Mutating a nanobody against a macro domain-containing protein

A tryptophan sits on a helix of the target, a macro domain-containing protein, offering its broad aromatic ring to a binder. Isoleucines extend this nonpolar surface, and charged residues, mostly acidic, surround it. The binder is a nanobody, with variable loops called CDR1, CDR2 and CDR3.

Target sequence: MQFPTPPTGTIFVFGSNLAGRHGKGAALTAVRRHGAIPGQGEGLQGQSYGIPTKDERIATLSLDRIEWHVIRFVEFAIDNPQLRFFVTRIGCGLAGYDDDEIAPFFKDAPENCMLPAGWRS

Starting nanobody: EVQVVESGGGLVQPGGSLRLSCAASGFSSSVVIKYMGWYRQAPGNQHERVAIIGLGGRTMYPDSVKGRFTISRDNAKNTGYLQMNSLKSEDTAVYYCAALLHLVGWKRYWGQGTQVTVSS

Modelled complex:
């Protein structure tokens, strides 16, 4: 049984696709620097956490679907107060949404979440 | 003190229906339940999220129950419901309700669970 490196810093939270094809943007950074697992689209993976913003065919999810996955992340963050999370601007890069469309999904994120500038106000 | 109480479980035949209720209490009327969710756990398995409903009424379900289960909420009563139709033996589990709300901080409050058994 191989174990991931224990967290020594912040969990890198990135926008993913449901297939776990981490080939561009923050997802590629997550694979290269934070232990993200190719083939795993959602959840904790190494020192990173995937929030799906695209489906298995790399098509952008509707805002409803993204909110569902953000809720799962918020639940995970609430359940793990010993972890810290650095949240990137998920959904606002390649998926194409504006900050003001995504940021409201995080307004109730717990204090162990470091959100993009302006997303907590 | 916050309480979350499930009810409505029982024994039902395959193809049958059950409606579960989840009543949350023990907090000021100014406190809003942000999310309510239903989870289930069969013996020896990890628990599975089977429905969630947000404050704005948005719902979501995994493929295993989509089209068969419907979550709803009555915000005036701080009560959530899970309508389970076309039940299968694989739906047999203890069903738990959880409510996310903010008192001192954000916390999920869990019920005790209610047993659903689908058996002929």
């Amino acid at each position: 049984m191989q174990f991931p490196t224990p967290p020594t810093g912040t969990i890198f939270v990135f926008g993913s696709n449901l297939a776990g094809r981490h080939g561009k943007g923050a997802a590629l950074t997550a694979v290269r620097r934070h232990g993200a697992i190719p083939g795993q689209g959602e959840g904790l993976q190494g020192q990173s956490y995937g929030i799906p913003t695209k489906d298995e065919r790399i098509a952008t999810l509707s805002l409803d679907r993204i909110e569902w996955h953000v809720i799962r992340f918020v639940e995970f963050a609430i359940d793990n107060p010993q972890l810290r999370f650095f949240v990137t601007r998920i959904g606002c890069g390649l998926a194409g949404y504006d900050d003001d469309e995504i940021a409201p999904f995080f307004k109730d994120a717990p204090e162990n979440c470091m959100l993009p500038a302006g997303w907590r106000s | 003190e916050v309480q979350v109480v499930e009810s409505g479980g029982g024994l039902v035949q395959p193809g049958g229906s059950l409606r579960l209720s989840c009543a949350a209490s023990g907090f000021s009327s100014s406190v809003v339940i942000k999310y309510m969710g239903w989870y289930r756990q069969a013996p020896g398995n990890q628990h599975e999220r089977v429905a969630i409903i947000g404050l704005g009424g948005r719902t979501m379900y995994p493929d295993s129950v989509k089209g068969r289960f419907t979550i709803s909420r009555d915000n005036a009563k701080n009560t959530g419901y899970l309508q389970m139709n076309s039940l299968k033996s694989e739906d047999t589990a203890v069903y738990y309700c959880a409510a996310l709300l903010h008192l001192v901080g954000w916390k999920r409050y869990w019920g005790q669970g209610t047993q659903v058994t689908v058996s002929s």

Numbering runs sequentially along each chain, without an antibody scheme. Every structure here, and every gain, loss or tie in binding, is a computational estimate rather than a measurement.

At the start, that tryptophan, target Trp68, lies against binder Arg49, Ile52 and Met60, while target Ile78 meets binder Leu100 and Trp106. Binder Lys34, Arg49, Arg58 and Arg108 form salt bridges with the target's acidic side chains. Each step mutates the working design, meaning the best design so far.

1. Under Lys34→Asp + Met60→Lys, predicted binding to the target is worse. In the starting design, binder Lys34 in CDR1 forms a salt bridge with target Asp108, and Met60 in CDR2 rests on target Trp68. The variant cannot be placed reliably, but an acid facing an acid, or a charge replacing nonpolar packing, could explain the loss. Neither mutation is kept.

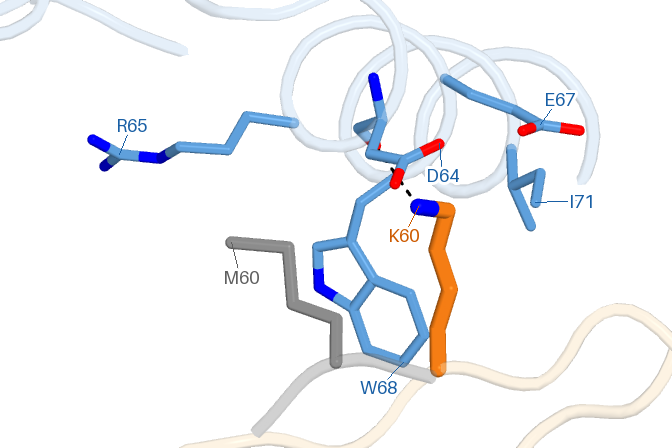
Met60→Lys near target Glu67, Trp68 and Ile71, with the old side chain gray, the new one orange and target residues blue, as in all the close-ups. Only one of the repeated predictions is pictured each time, with dashes for its possible hydrogen bonds; some don't hold up in repeat predictions, and the text doesn't count them.

2. Once Lys34→Asn + Trp106→Leu is made, the modelled interaction is strengthened. Binder Asn34 replaces the salt bridge to target Asp108 with a hydrogen bond. In CDR3, Leu106 still lies against target Ile78 and Asp108, though it loses the tryptophan's hydrogen bond to the Asp108 backbone. Smaller side chains may fit more comfortably here, but neither can be credited alone. Both enter the working design.

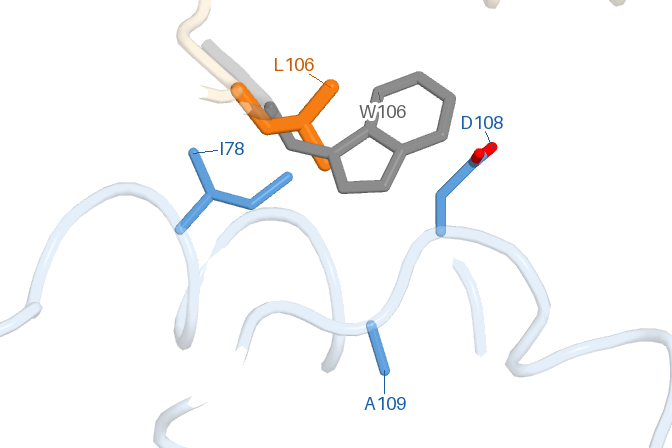
Trp106→Leu beside target Ile78, Asp108 and Ala109.

3. The Tyr61→Arg + Arg108→Lys variant is predicted to bind far less tightly than the working design. Binder Tyr61 only grazes target Trp68, whereas Arg108 in CDR3 bridges target Glu75 and Asp79. Lysine keeps the charge but lacks arginine's broad, forked tip, which may matter, although there is no dependable model to check. The pair is dropped.

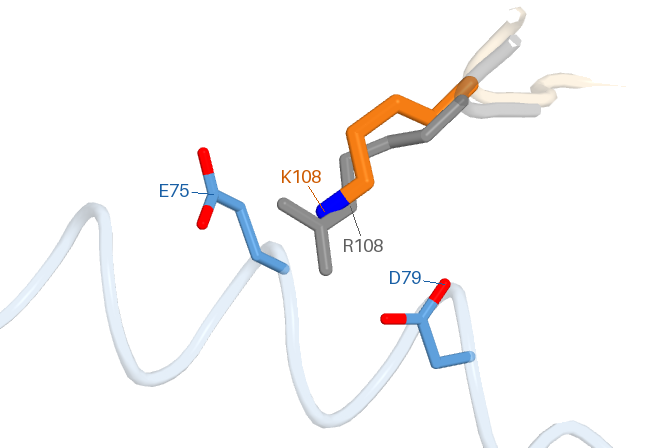
Arg108→Lys with target Glu75 and Asp79.

4. With Leu55→Asp, predicted binding improves on the working design. Leu55 in CDR2 has no steady contact with the target, but aspartate forms a salt bridge with target Lys107. Since this is the only mutation, the gain belongs to it, probably through that new charge pair. Asp55 is carried forward.

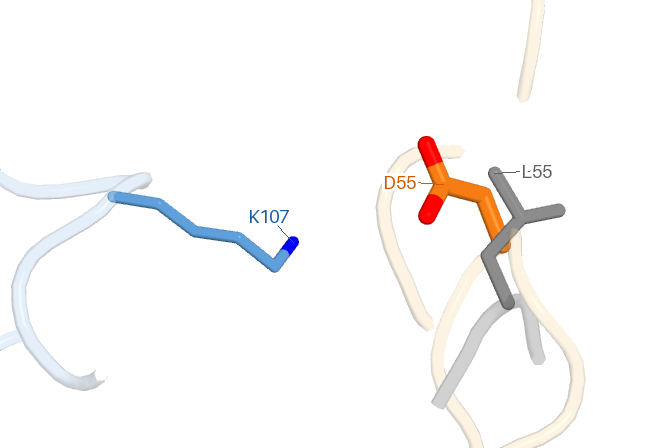
Leu55→Asp with target Lys107.

5. Under Asn34→Tyr + Tyr35→Lys + Leu100→Trp + Leu106→Phe, computed binding is far worse. In the working design, binder Asn34 hydrogen-bonds to target Asp108, binder Tyr35 now hydrogen-bonds to target Glu75, and both leucines touch target Ile78. The new aromatic rings may overcrowd this region, but the variant has no trustworthy placement. All four mutations are discarded.

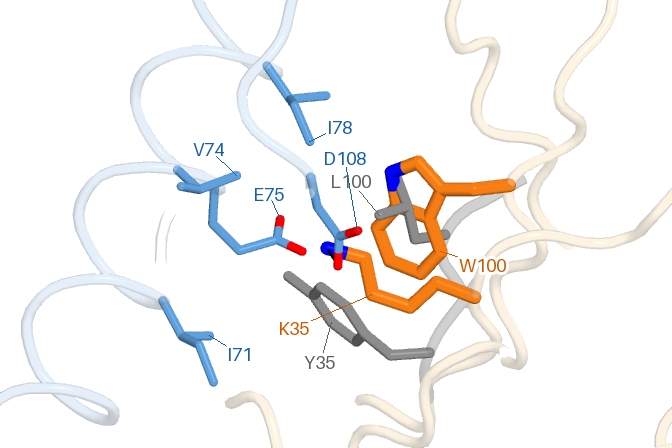
Tyr35→Lys + Leu100→Trp among target Ile71, Glu75, Ile78 and Asp108.

6. Once Arg108→Ser is made, the predicted interaction is severely undermined. No reliable bound structure emerges, but a short, neutral serine cannot reproduce the binder arginine's salt bridges to target Glu75 and Asp79. This lone mutation suggests that the arginine is an anchor, and it stays.

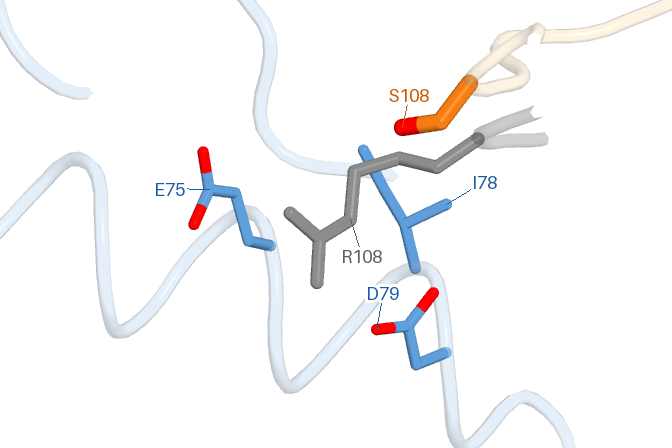
Arg108→Ser near target Glu75, Ile78 and Asp79.

7. The Ile52→Phe + Arg58→His + Tyr61→Ile + Arg108→Tyr variant is expected to bind much less tightly. It removes the binder arginines that pair with target Glu67, Glu75 and Asp79, and alters the residues at binder positions 52 and 61 beside target Trp68. Lost charge pairing is a plausible cause, though the new contacts are uncertain. The working design stands.

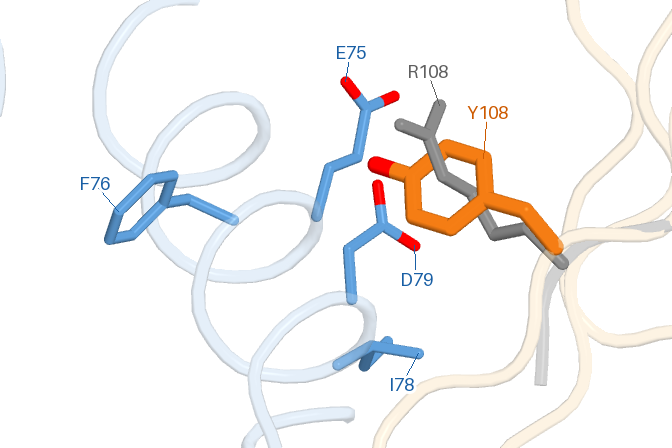
Arg108→Tyr near target Glu75, Phe76, Ile78 and Asp79, with the variant laid onto the earlier design's pose.

8. With Arg108→Tyr alone, predicted binding deteriorates sharply. The binder's new ring lies against target Glu75 and Ile78, but the salt bridges to Glu75 and Asp79 are gone. Elsewhere, binder Tyr35 loses its hold on Glu75, while binder Asn34 gains packing against target Asp108. Packing apparently cannot substitute for charge pairing at this position, so Arg108 remains.

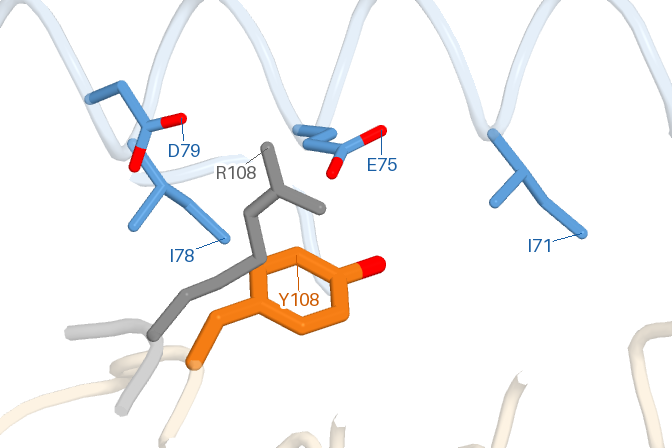
Arg108→Tyr with target Ile71, Glu75, Ile78 and Asp79.

9. Under Asn34→Arg + Arg58→Tyr, modelled binding is far worse. Binder Asn34 normally hydrogen-bonds to target Asp108, and Arg58 in CDR2 pairs with target Glu67. Tyrosine cannot form that salt bridge, and a new arginine elsewhere seems not to compensate. Without a credible structure the cause stays open, and both mutations are rejected.

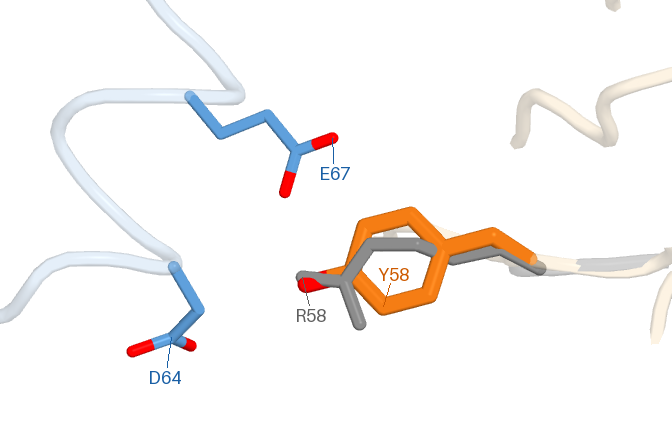
Arg58→Tyr near target Asp64 and Glu67, with the variant superimposed on the earlier design's pose.

10. Once Leu100→Trp is made, the computed interaction is greatly weakened. The binder's leucine touches target Ile78 and Asp108, whereas tryptophan lies against target Glu75, and binder Tyr35 loses its hydrogen bond and packing there. The large ring probably fits poorly in the leucine's space and disturbs its neighbour. Leu100 is retained.

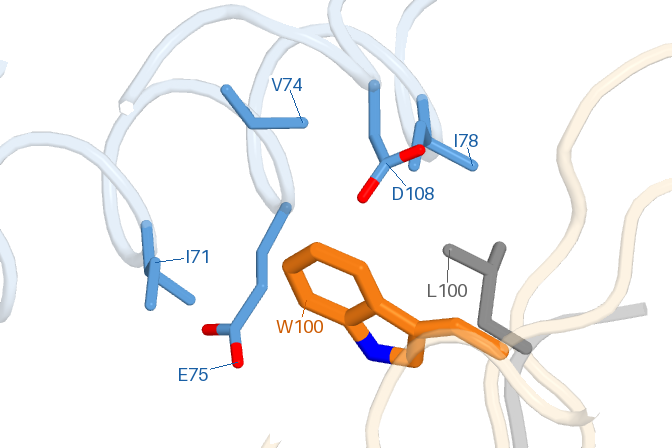
Leu100→Trp among target Ile71, Glu75, Ile78 and Asp108.

11. The Ile52→Met + Arg58→His variant is predicted to bind far less tightly. Binder Met52 keeps the contact with target Trp68 and adds Ile71. Binder His58 also touches Trp68, but offers target Glu67 only a hydrogen bond in place of a salt bridge. Meanwhile, target Glu75 loses contact with binder Tyr35 and packing from binder Tyr39. The added contacts seem not to repay these losses, and the pair is set aside.

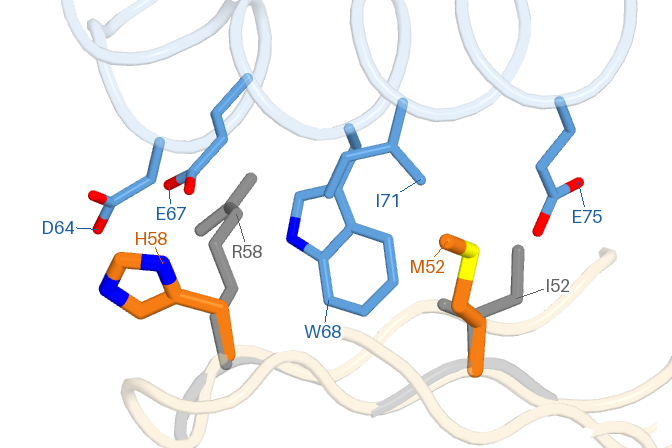
Arg58→His + Ile52→Met near target Glu67, Trp68 and Ile71, with the old binder laid onto the new pose.

12. With Val32→Pro + Asn34→Gln + Tyr35→Phe + Met60→Leu, predicted binding falls steeply. Binder Gln34 and Phe35 merely brush the target, without the former hydrogen bonds to its Asp108 and Glu75. Binder Leu60 touches target Glu67, Trp68 and Ile71, just as methionine does. Binder position 32 makes no steady contact either way, though proline could reshape CDR1. The contacts point toward that loop without singling out a mutation, and nothing is kept.

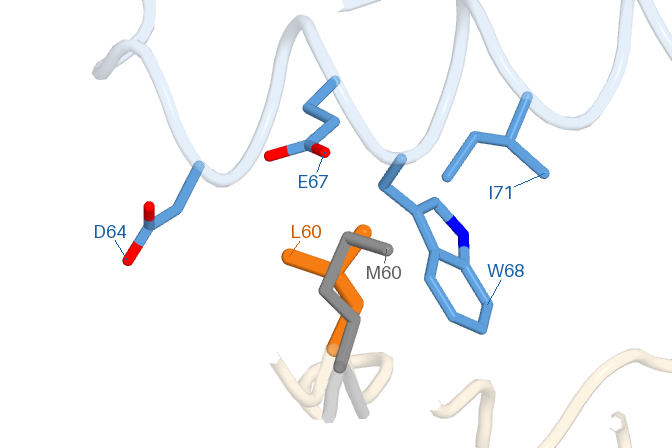
Met60→Leu beside target Asp64, Glu67, Trp68 and Ile71.

13. Under Tyr35→Ser + Tyr61→Phe + Leu100→Phe + Arg108→Ser, expected binding is far worse. The variant cannot be positioned with confidence, but the binder's serines replace long side chains that hold target Glu75, and Phe100 adds bulk where leucine meets target Ile78. Arg108→Ser, already costly alone in step 6, may suffice as an explanation. The working design is unchanged.

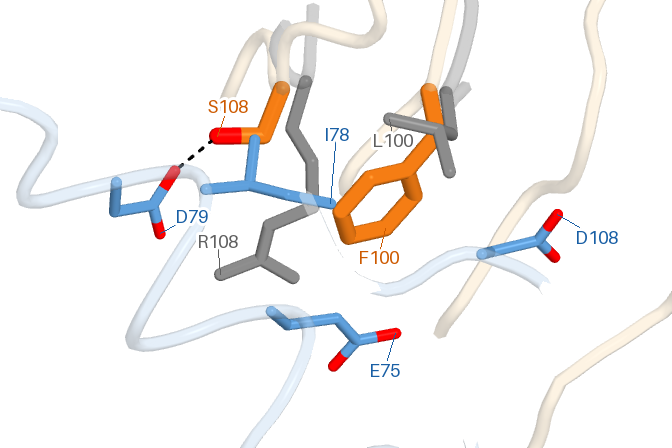
Arg108→Ser + Leu100→Phe with target Glu75, Ile78, Asp79 and Asp108.

14. Once Asp55→Gln + Arg58→Tyr + Met60→Lys + Leu106→Phe is made, the modelled interaction is badly undermined. The binder gives up the charges that pair with target Lys107 and Glu67, and changes side chains that rest on target Trp68 and Ile78. The missing salt bridges are reasonable suspects, though no reliable structure confirms this. The set is dropped.

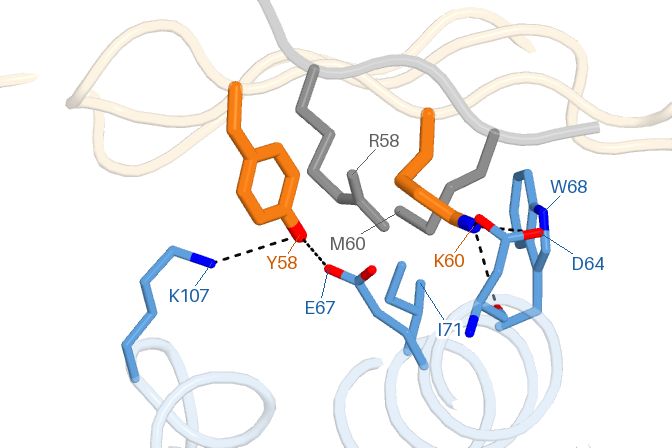
Met60→Lys + Arg58→Tyr near target Asp64, Glu67, Trp68 and Ile71.

15. The Lys107→Ile variant of the binder is predicted to bind about as tightly as the working design. Either side chain at this CDR3 position only skims target Ile78, which probably explains why a large chemical change matters so little. The lysine stays.

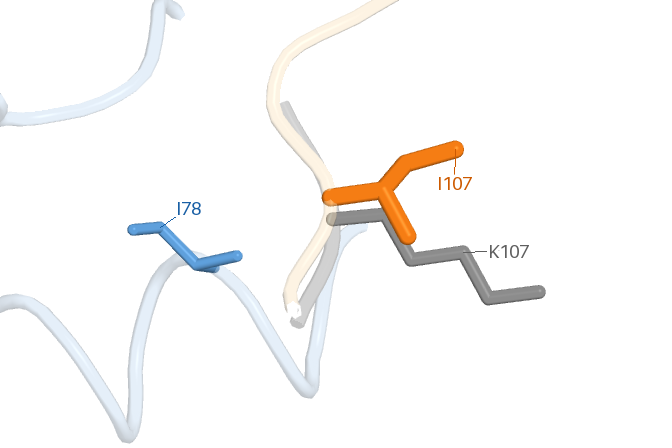
Binder Lys107→Ile beside target Ile78.

16. With Met60→Leu, computed binding improves. Binder Leu60 remains against target Glu67 and Trp68, and touches Asp64 instead of Ile71. A branched, less flexible nonpolar side chain may settle more readily beside the tryptophan. The same mutation appears in step 12, showing how a losing combination can hide a useful change. Leu60 joins the working design.

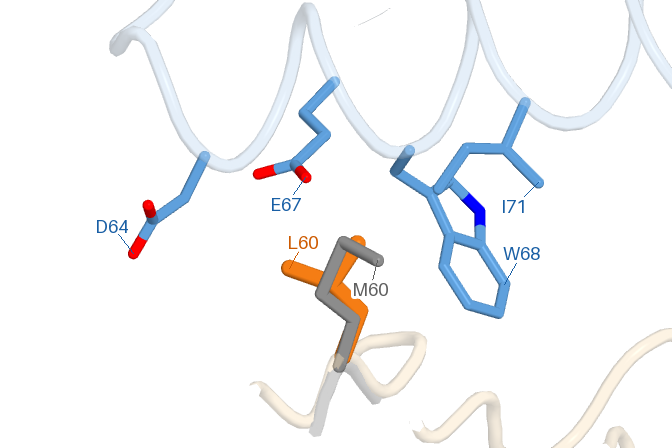
Met60→Leu with target Asp64, Glu67, Trp68 and Ile71.

17. Under Gly54→Phe + Gly56→Asp + Leu100→Val + Gly105→Arg, predicted binding is better. None of the glycines makes steady contact, but binder Phe54 reaches target Ile71, and binder Arg105 touches target Pro81 and hydrogen-bonds to the backbone of target Ile78. Binder Asp56 finds no steady partner, and Val100 only grazes Ile78. Binder Tyr35 gains contact with target Asp108, while binder Arg58 loses packing against target Glu67 and a salt bridge to Asp64. The newly covered surface may outweigh the losses, though no mutation is isolated. All four are kept.

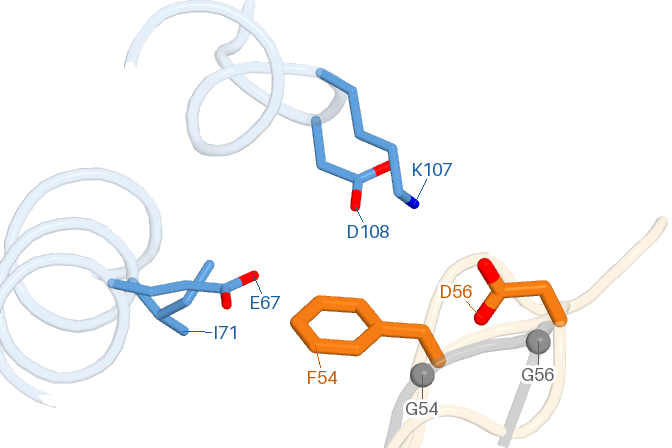
Gly54→Phe + Gly56→Asp near target Glu67, Ile71, Lys107 and Asp108.

18. Once Val31→Ile + Tyr35→Phe + His102→Lys + Val104→Gly is made, the modelled interaction is strengthened. Of these binder positions, only 35 steadily touches the target: phenylalanine gives up the hydrogen bond to target Glu75 and nestles against Ile71, Glu75, Ile78 and Asp108. Binder Ile52, Phe54 and Val100 gain packing against target Ile71, Glu67 and Ile78, respectively. Closer packing may explain the gain, but credit belongs to the whole set, which is kept. Phe35 hardly makes contact in step 12, so its fit seems to depend on its neighbours.

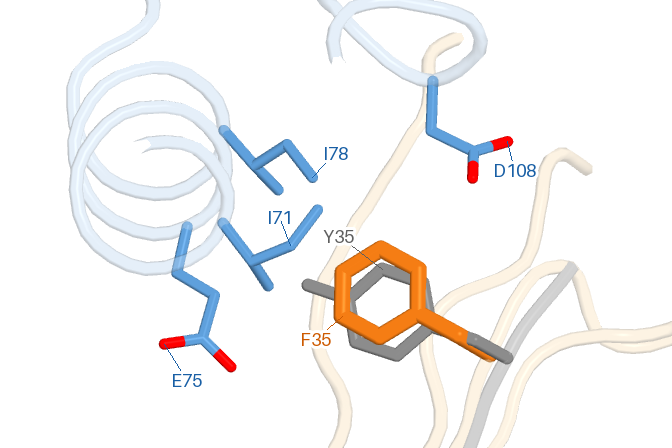
Tyr35→Phe among target Ile71, Glu75, Ile78 and Asp108.

The design from step 18 is the best overall. It is predicted to bind far better than the starting nanobody, and its interface is modelled with confidence.

Final nanobody: EVQVVESGGGLVQPGGSLRLSCAASGFSSSIVINFMGWYRQAPGNQHERVAIIFDDGRTLYPDSVKGRFTISRDNAKNTGYLQMNSLKSEDTAVYYCAAVLKLGRLKRYWGQGTQVTVSS

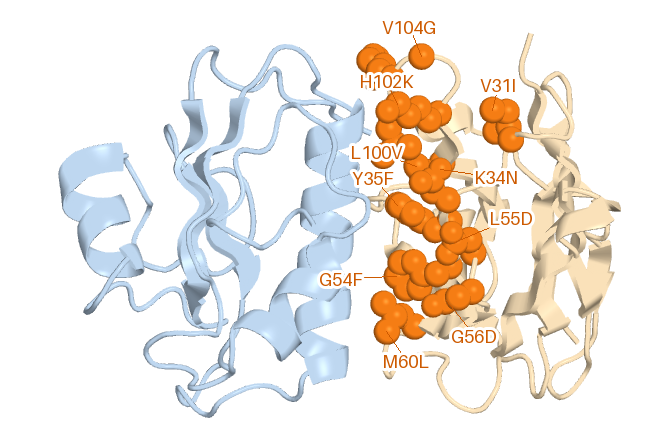
The whole final complex, with the target pale blue, the binder pale orange and side chains that differ from the start as orange spheres.

For this target, the predictions favor a nonpolar centre bordered by matching charges. In the centre, they favor binder Leu60 against target Trp68, supported by framework Arg49 and Pro62; binder Phe35, Ile52 and Phe54 around target Ile71; and modest aliphatic side chains, binder Val100 and Leu106, against target Ile78.

At the border, the best-supported choices are arginine at binder position 108, spanning target Glu75 and Asp79, and aspartate at binder position 55, facing target Lys107. Binder Arg58 opposite target Glu67, Asn34 opposite target Asp108 and Arg105 at the target's Ile78 backbone also appear suitable, although they are tested only in combinations. Untested framework residues add polar links, with binder Tyr39, Asp63 and Lys66 meeting target Glu75, Arg65 and Asp64, respectively.

The predictions argue against replacing binder Arg108 or putting a ring as large as tryptophan at binder position 100. More tentatively, they disfavor removing the binder's charge at position 58 or adding one at position 60.